# A nanobody against archaeal ribosomal protein uL29

A methionine sits at the very end of the target chain, its flexible, hydrophobic side chain closing a short tail that follows a helix. That tail and the nearby helical surface formed the binding site on the target, archaeal large ribosomal subunit protein uL29. All structures and outcomes described here were computed, and none was checked by experiment.

Target sequence: MAKLKKNKIKEMSLDEKMKKLEEYKSELAYQRSLLATGNTTDSPGKIGSLKKTIARLKTFINLDLREEQYM

Starting nanobody: QVQLQESGGGLVQAGGSLRLTCALSERTDNVLKVGWFRQPPGKEREFVASLIWVTEAPHYTDSVKGRFTISRDNAENTLYLQMNSLKTEDTAVYYCAAYALSPSNPDERVLYWGQGTQVTVSS

Predicted starting complex, target first:
Amino acid sequence: MAKLKKNKIKEMSLDEKMKKLEEYKSELAYQRSLLATGNTTDSPGKIGSLKKTIARLKTFINLDLREEQYM
Amino acid sequence: QVQLQESGGGLVQAGGSLRLTCALSERTDNVLKVGWFRQPPGKEREFVASLIWVTEAPHYTDSVKGRFTISRDNAENTLYLQMNSLKTEDTAVYYCAAYALSPSNPDERVLYWGQGTQVTVSS
Repeated sequence: MAKLKKNKIKEMSLDEKMKKLEEYKSELAYQRSLLATGNTTDSPGKIGSLKKTIARLKTFINLDLREEQYM
Repeated sequence: QVQLQESGGGLVQAGGSLRLTCALSERTDNVLKVGWFRQPPGKEREFVASLIWVTEAPHYTDSVKGRFTISRDNAENTLYLQMNSLKTEDTAVYYCAAYALSPSNPDERVLYWGQGTQVTVSS
């Protein structure tokens, strides 16, 4: 799963950001399960990279929704 | 379409705690934000707390910060409000709400409300 840079995320719609967040969260859960069962991740640092990308997506989703008037 | 059902209200002494639960209907994939409002006796409904569903980012009205915690369980499609250090001023009917994409038009937003649950805080 490719790393998403800030510029790429800015181009995405809210719906695209939300879908991508769920994909990355699922991939993170999968990679963690590999480590828990003694297997190696697909590549070095993948869990760290997924965590950073998830955090970046959350930041932009929060900004989009805090601009919306309700709640 | 989102349907909401509150539970967990009741009578409690000042300084006590209650946890409110809001069950959301089947699907939450179109839900953007969820939250709690309350209507004190003789007053208008007022905002209490909200949560962005997918990120879990919370927001609170000033009078409840540090005492109330909003959270959710995605697997159970459930929203919570943990209310600690309750005051008589917290007496109200509490409503959960969901702010979601319209099922017929994704450019529209719909605000769904629960039926309310009474919280009474006695001194």

Residues are numbered sequentially along each chain, without an antibody numbering scheme. In the starting model, the nanobody's CDR1 and CDR2 loops lay against the target's helices, including M18, L21, K58, I61, N62 and L65. The target's tail residues E68, Y70 and M71 met parts of all three CDRs and the framework. Each variant was made from, and compared with, the working design, meaning the best one found up to that point. All changes were in the nanobody.

## Variant 1: V31→I/R109→Y

V31 in CDR1 grazed the target's M18, and R109 in CDR3 formed a salt bridge with the target's E68. Together, the changes were predicted to weaken binding greatly, and no reliable pose emerged. Tyrosine cannot supply the positive charge that paired with E68, but the extra bulk at position 31 may also have contributed.

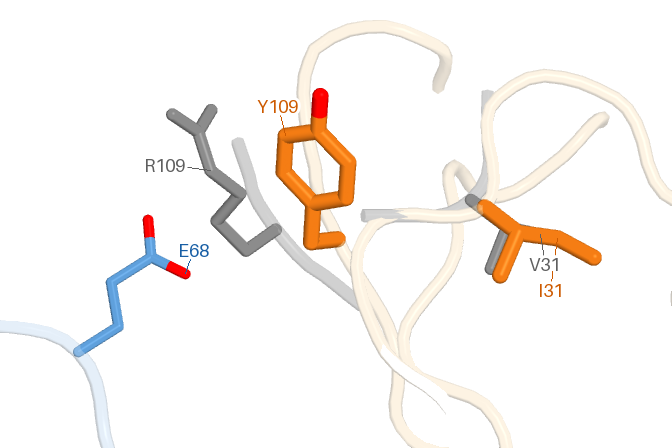
R109→Y and V31→I near the target's E68, with old side chains in gray, new ones in orange and target residues in blue. The close-ups each come from a single predicted structure, whose polar contacts are dashed; the text goes by what most predictions agree on, which may be fewer bonds.

## Variant 2: Y99→R

Y99 in CDR3 hydrogen-bonded to the target's E68 and packed against E68 and Y70. With arginine there, predicted affinity decreased. R99 made a salt bridge with E68, lay against the target's M71 and hydrogen-bonded to its backbone, while nanobody L111 also reached M71. These gains apparently did not repay the loss of ring packing against Y70.

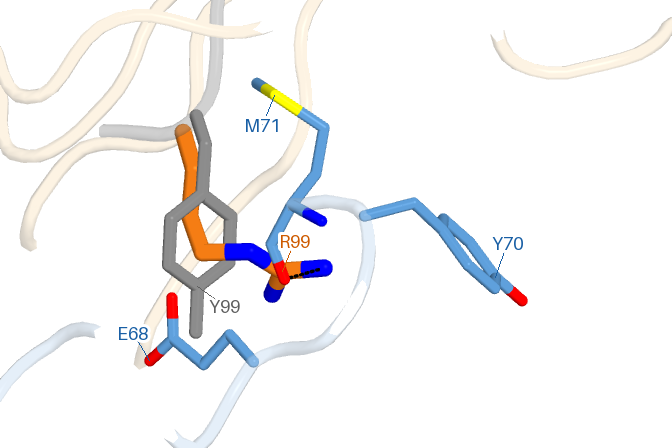
Y99→R with the target's E68, Y70 and M71.

## Variant 3: A57→L

A57 in CDR2 only brushed the target's N62 and R66. Leucine was predicted to be tolerated, leaving binding about the same, and it was not adopted. L57 packed on N62, and nanobody K33 gained a hydrogen bond to the backbone of the target's M71. This polar edge seemed to have room for a larger hydrophobic group without rewarding it.

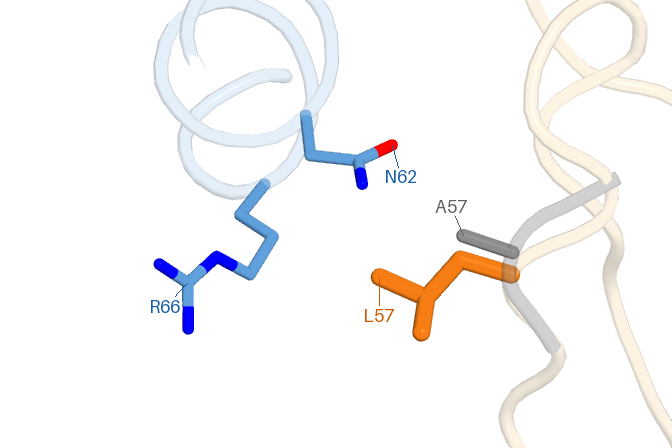
A57→L beside the target's N62 and R66.

## Variant 4: T55→Q

T55 in CDR2 rested on the target's K58, I61 and N62 and hydrogen-bonded to N62. The modelled interaction became much weaker with glutamine, and the complex could not be placed with confidence. Glutamine can also form hydrogen bonds, but its longer reach probably did not suit a spot where compact threonine packed and bonded at once.

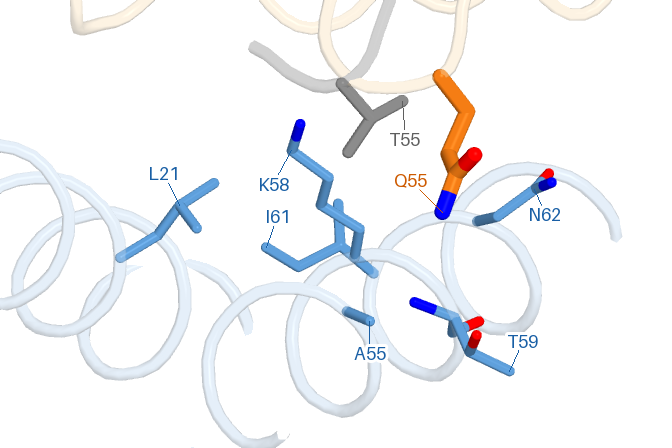
T55→Q among target residues including K58, I61 and N62.

## Variant 5: L32→M/P58→L

L32 in CDR1 packed on the target's M18 and L65, while P58 in CDR2 had a glancing contact with the target's R66. The pair was predicted to be damaging. M32 kept both partners and added the target's L14, whereas L58 found no lasting contact. Elsewhere, nanobody V54 gained a backbone hydrogen bond to the target's K25, and nanobody L101 met the target's D15. The added contacts do not explain the decline, and neither change was tested alone.

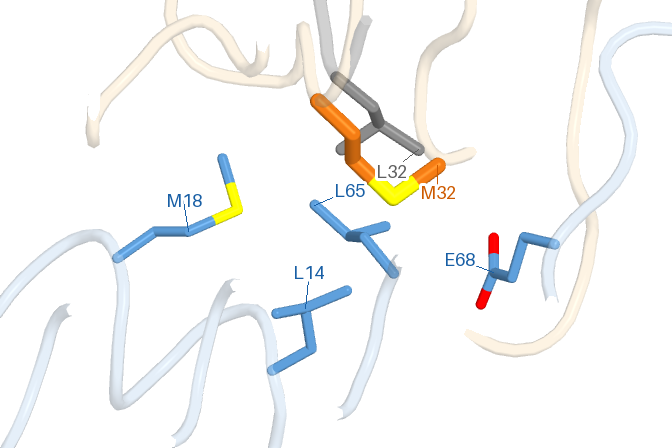
L32→M with the target's L14, M18, L65 and E68.

## Variant 6: Y99→M

Methionine replaced the CDR3 tyrosine that hydrogen-bonded to the target's E68 and lay against E68 and Y70. This was predicted to weaken binding. M99 still packed on E68 but lost both the hydrogen bond and Y70, suggesting that hydrophobic bulk alone could not stand in for tyrosine.

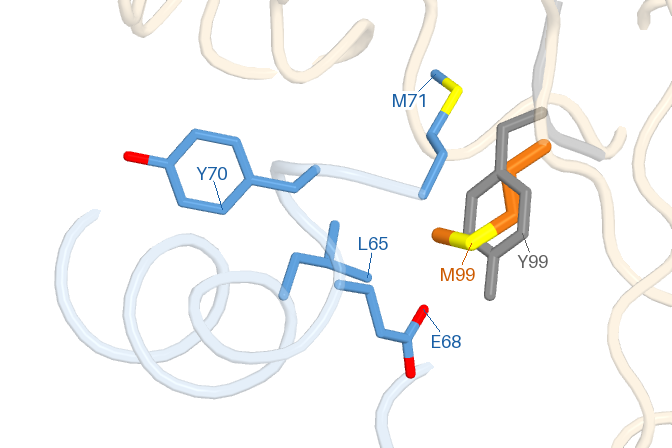
Y99→M with the target's L65, E68, Y70 and M71.

## Variant 7: D29→G/T55→P

D29 in CDR1 had no stable contact with the target, while T55 in CDR2 packed on the target's K58, I61 and N62 and hydrogen-bonded to N62. Predicted affinity fell sharply, with no dependable pose. Proline lacks threonine's hydroxyl and restricts the backbone, while glycine may have loosened CDR1. Either could have been responsible.

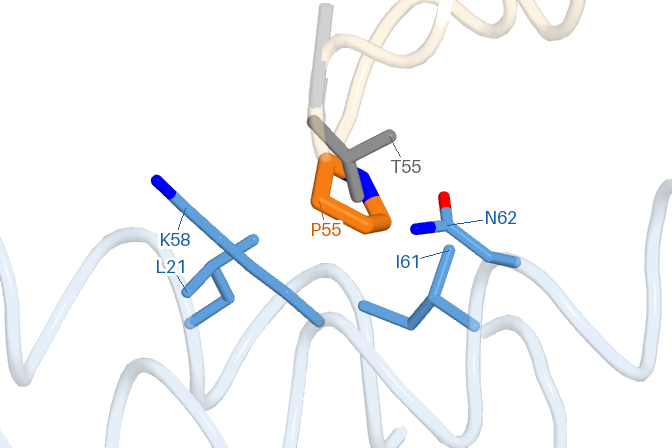
T55→P laid onto the earlier design's pose, near the target's L21, K58, I61 and N62.

## Variant 8: N30→Y

N30 in CDR1 made no steady contact with the target. Tyrosine was predicted to strengthen binding, and this variant became the working design. Y30 had no steady contact in this model either, and nanobody V54 lost its packing on the target's M18 and I61. The contacts therefore did not account for the gain, though an effect on loop shape was possible.

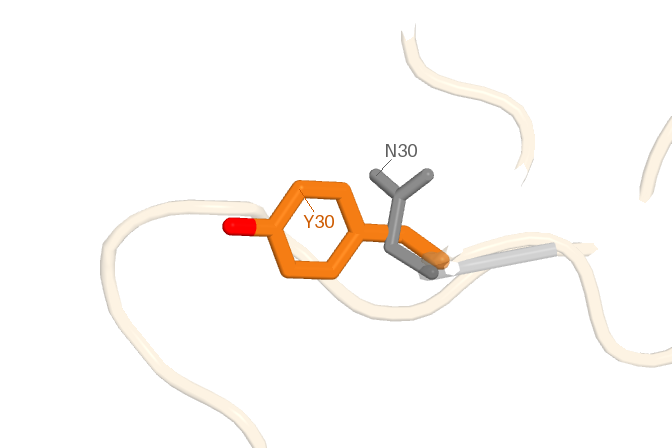
N30→Y, with no target residue close enough to be drawn.

## Variant 9: K33→Y

K33 in CDR1 hydrogen-bonded to the target backbone at L65, E68, Q69 and Y70 and packed on L65 and M71. Tyrosine was predicted to be severely damaging and gave no trustworthy pose. Lysine's charged amino group can donate hydrogen bonds to several backbone carbonyls, which probably held the tail against the nanobody. A hydroxyl on a rigid ring is a poor substitute for that arrangement.

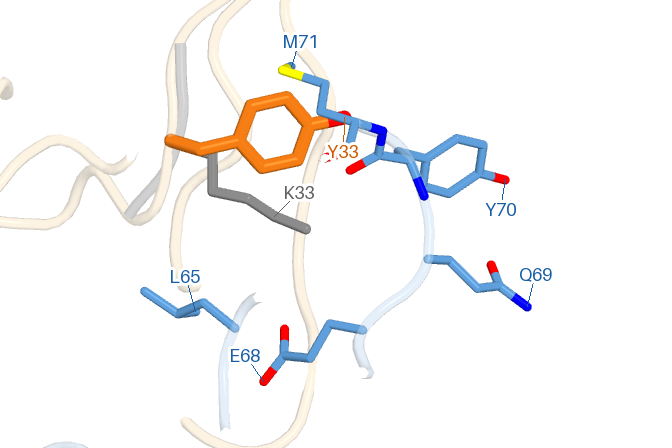
K33→Y laid onto the earlier design's pose, with the target's L65, E68, Q69, Y70 and M71.

## Variant 10: A57→D

Aspartate replaced the CDR2 alanine that lightly touched the target's N62 and R66. The modelled interaction got weaker, even though D57 packed on N62 and formed a salt bridge with R66. Since leucine had been tolerated, size was an unlikely cause. Stripping water from the carboxylate may have cost more than the ion pair returned.

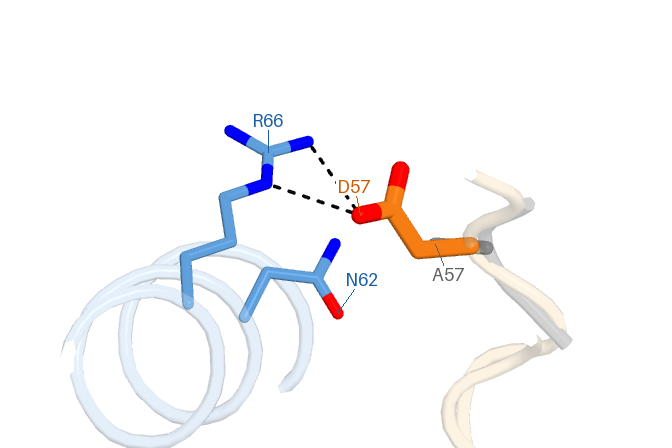
A57→D beside the target's N62 and R66.

## Variant 11: G35→L

G35 in CDR1 made only marginal contact with the target's M71. Leucine was predicted to weaken binding drastically, leaving the pose uncertain. Glycine has no side chain, so its contribution may have been to leave space for the end of the target's tail.

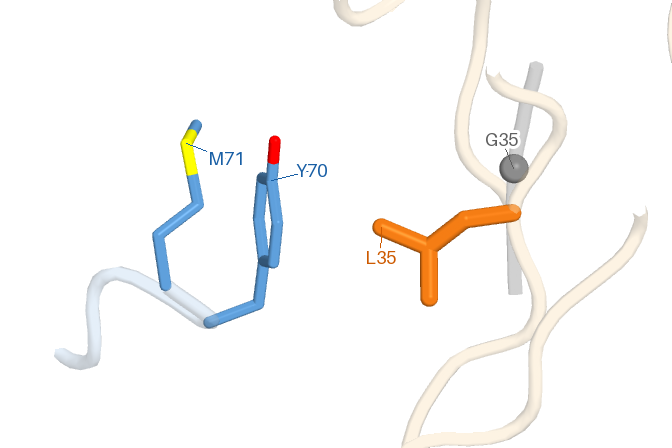
G35→L near the target's Y70 and M71.

## Variant 12: V34→A/P103→T

V34 in CDR1 grazed the target's M71, and P103 in CDR3 had no persistent target contact. Predicted affinity increased, and both changes joined Y30 in the working design.

A34 still only grazed M71, and T103 made no steady contact, but other nanobody residues shifted. Y30 gained packing on the target's E22, V54 gained the target's K58 and I61, and T55 lost I61. The loops may have settled differently against the helices, although neither change could be credited separately.

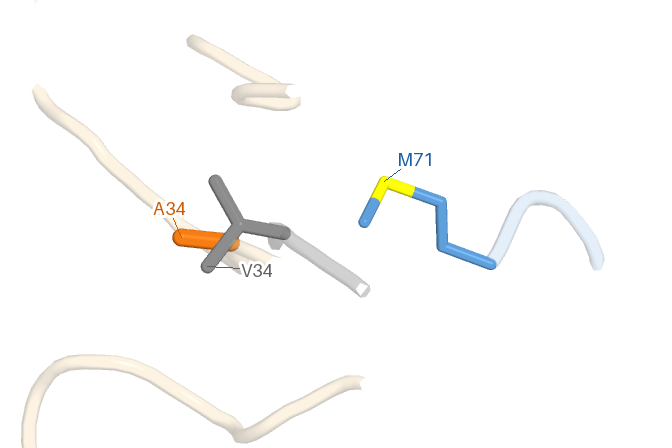
V34→A near the target's M71.

## Variant 13: G35→L

The CDR1 glycine at the fringe of the target's M71 was again changed to leucine, now alongside A34 and T103. Predicted affinity dropped steeply. L35 made no lasting target contact, nanobody Y30 lost the target's M18 and E22, and nanobody K33 lost its hydrogen bond to the backbone of the target's Y70. The similar outcome in both backgrounds suggested that bulk here disturbed the seating of CDR1.

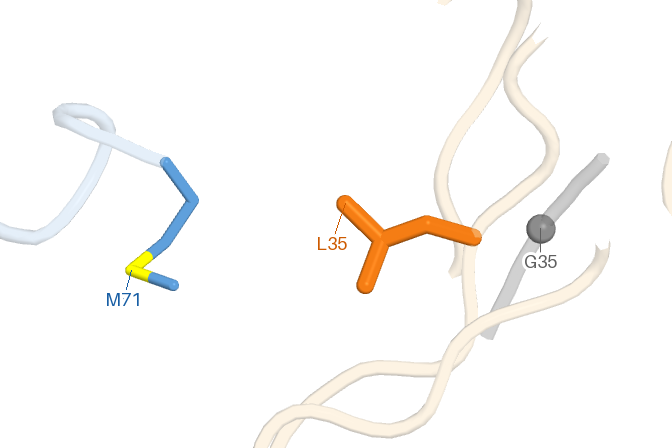
G35→L near the target's M71.

## Variant 14: Y99→H

Histidine took the place of Y99, the CDR3 partner of the target's E68 and Y70. The change was predicted to be damaging. H99 packed only on the target's M71, and nanobody K33 traded its backbone hydrogen bond to Y70 for one to M71. Like arginine and methionine, histidine lost the Y70 packing, which suggested that tyrosine's ability to engage E68 and Y70 together mattered.

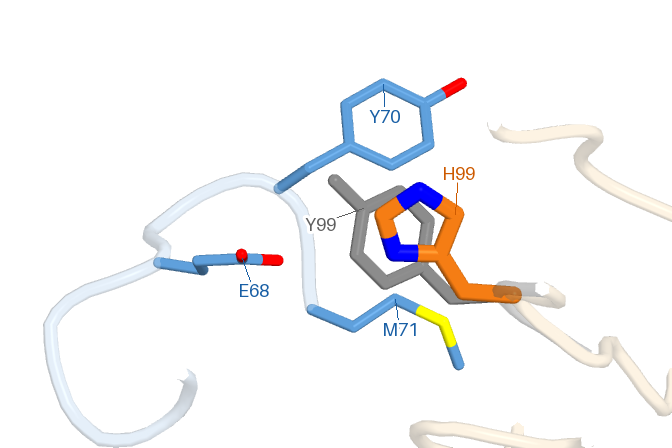
Y99→H with the target's E68, Y70 and M71.

## Variant 15: K33→M

K33 in CDR1 was hydrogen-bonded to the target backbone at L65, E68 and Y70 and packed on L65 and M71. With methionine, the modelled interaction became far weaker and no convincing pose was found. Methionine resembles lysine in length and flexibility but lacks its amino group. Taken with the tyrosine result, this pointed to the charged hydrogen-bond donor as the key feature.

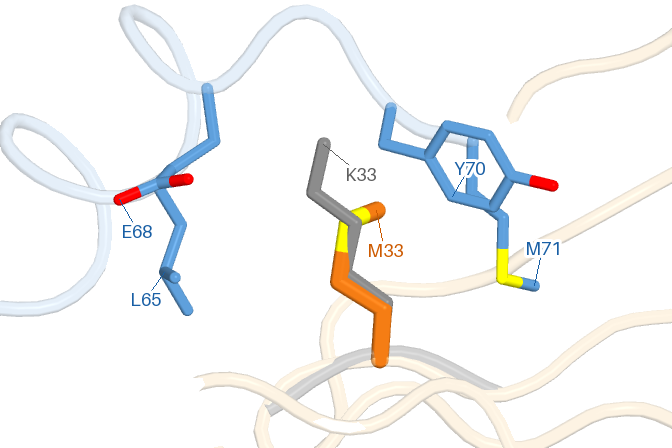
K33→M laid onto the earlier design's pose, with the target's L65, E68, Y70 and M71.

## Variant 16: Y30→I/I52→W

In the working design, Y30 in CDR1 now packed on the target's M18, K19 and E22, and I52 in CDR2 packed on the target's L65. The combination was predicted to weaken binding greatly and yielded no reliable pose. Tryptophan might have crowded the helix around L65, or losing the tyrosine might have mattered. This variant alone could not distinguish the two.

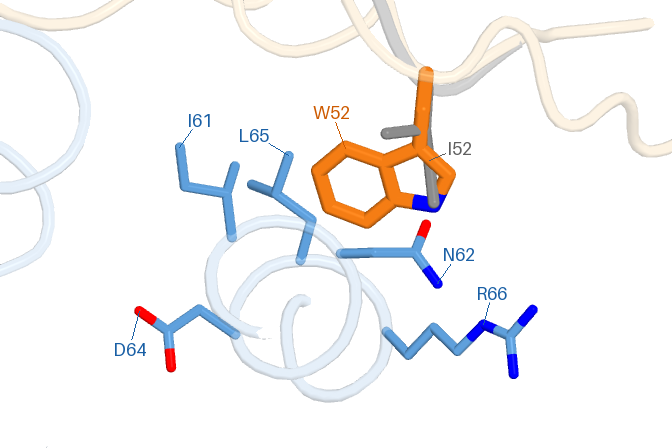
I52→W laid onto the earlier design's pose, near target residues including I61, N62 and L65.

## Variant 17: Y30→D/L101→W

Y30 in CDR1 lay on the target's M18, K19 and E22, and L101 in CDR3 lay on the target's L14 and D15. The predicted result was a large decrease in affinity. Neither new side chain kept a steady contact. The nanobody also lost V54's packing on the target's K58 and E76's salt bridge with the target's K25, although T55 gained I61 and L111 gained M71. Aspartate may have been repelled by E22, and tryptophan may have been too large for leucine's place, but their effects were not separated.

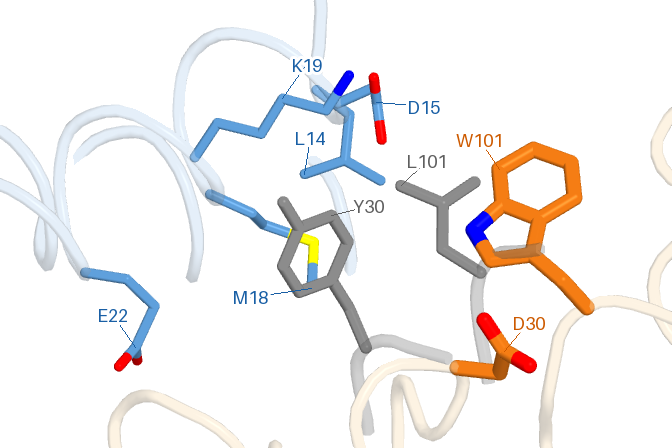
Y30→D and L101→W with the target's L14, D15, M18, K19 and E22.

## Variant 18: Y30→I

The CDR1 tyrosine resting on the target's M18, K19 and E22 was changed to isoleucine on its own. This was predicted to be advantageous, and I30 entered the working design.

I30 had no steady target contact. Nanobody D29 now packed on the target's E22 and framework F47 on the target's M71, while the salt bridge from nanobody E76 to the target's K25 disappeared. The benefit was probably indirect, perhaps arising from the shape of CDR1. The result also implicated I52→W in the large predicted loss of variant 16.

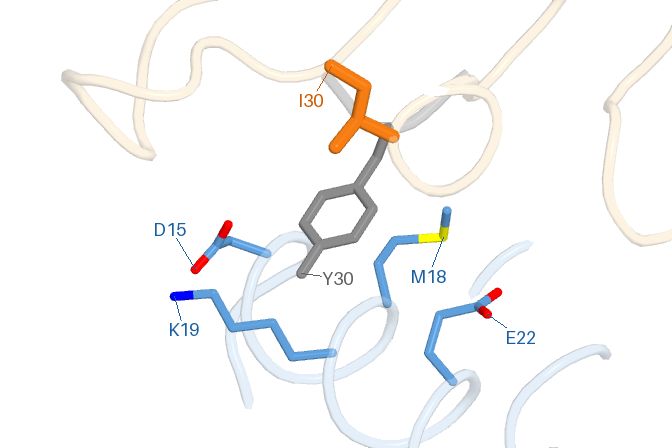
Y30→I near the target's D15, M18, K19 and E22.

## Variant 19: R109→K

R109 in CDR3 formed a salt bridge with the target's E68. The modelled interaction weakened with lysine, although K109 kept the salt bridge, so the contacts alone did not explain the difference. Arginine's longer reach and flat guanidinium group may have suited the carboxylate better.

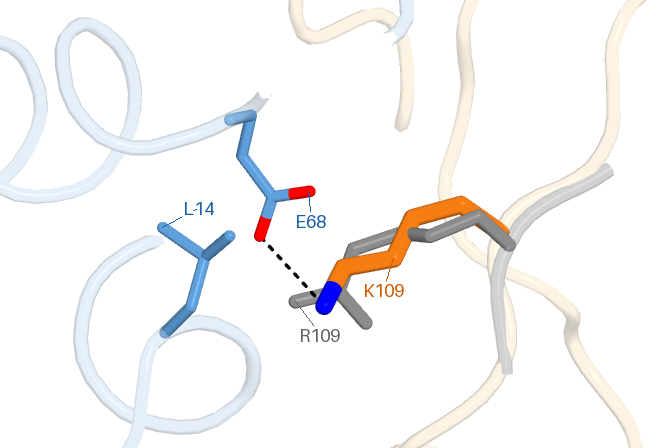
R109→K with the target's L14 and E68.

## What this target wants from a binder

The best design was variant 18, which carried N30→I/V34→A/P103→T relative to the start. It had a confidently modelled interface and was predicted to bind far more strongly than the starting nanobody.

Final nanobody: QVQLQESGGGLVQAGGSLRLTCALSERTDIVLKAGWFRQPPGKEREFVASLIWVTEAPHYTDSVKGRFTISRDNAENTLYLQMNSLKTEDTAVYYCAAYALSTSNPDERVLYWGQGTQVTVSS

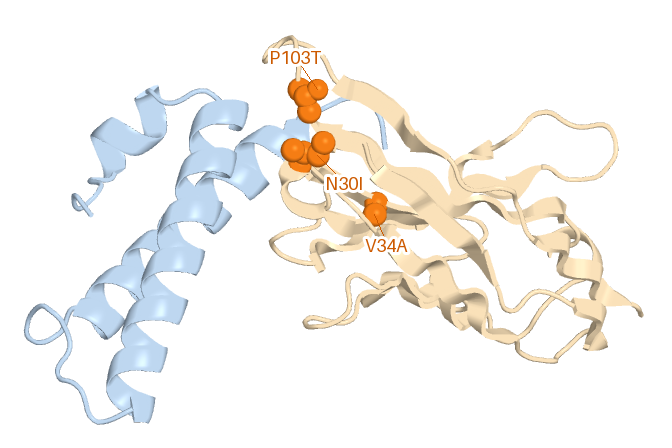
The final complex, with the target in pale blue, the nanobody in pale orange and side chains that differ from the start as orange spheres.

At the target's tail, the predictions favored lysine at nanobody position 33 to bond with the backbone of L65, E68 and Y70. They favored tyrosine at 99 to engage both E68 and Y70, and arginine at 109 to pair with E68. Nanobody F37, F47 and S50 helped cradle the target's M71, and L111 lay against Y70, though none of these was varied.

On the helices, the predictions favored keeping moderately sized hydrophobic side chains. Nanobody L32 covered the target's L14, M18 and L65, I52 met N62 and L65, V54 met L21, K58 and I61, and L101 met D15 and M18. A compact threonine at 55 combined packing with a hydrogen bond to the target's N62.

The predictions argued against replacing K33, T55, Y99 or R109, against bulk at 35 and probably 52, and against aspartate at 57. Extra contacts, even salt bridges, did not guarantee stronger predicted binding. The changes that were kept lay at positions with little or no steady contact in the final model, so the predictions favored preserving the central interactions and adjusting the loop residues around them.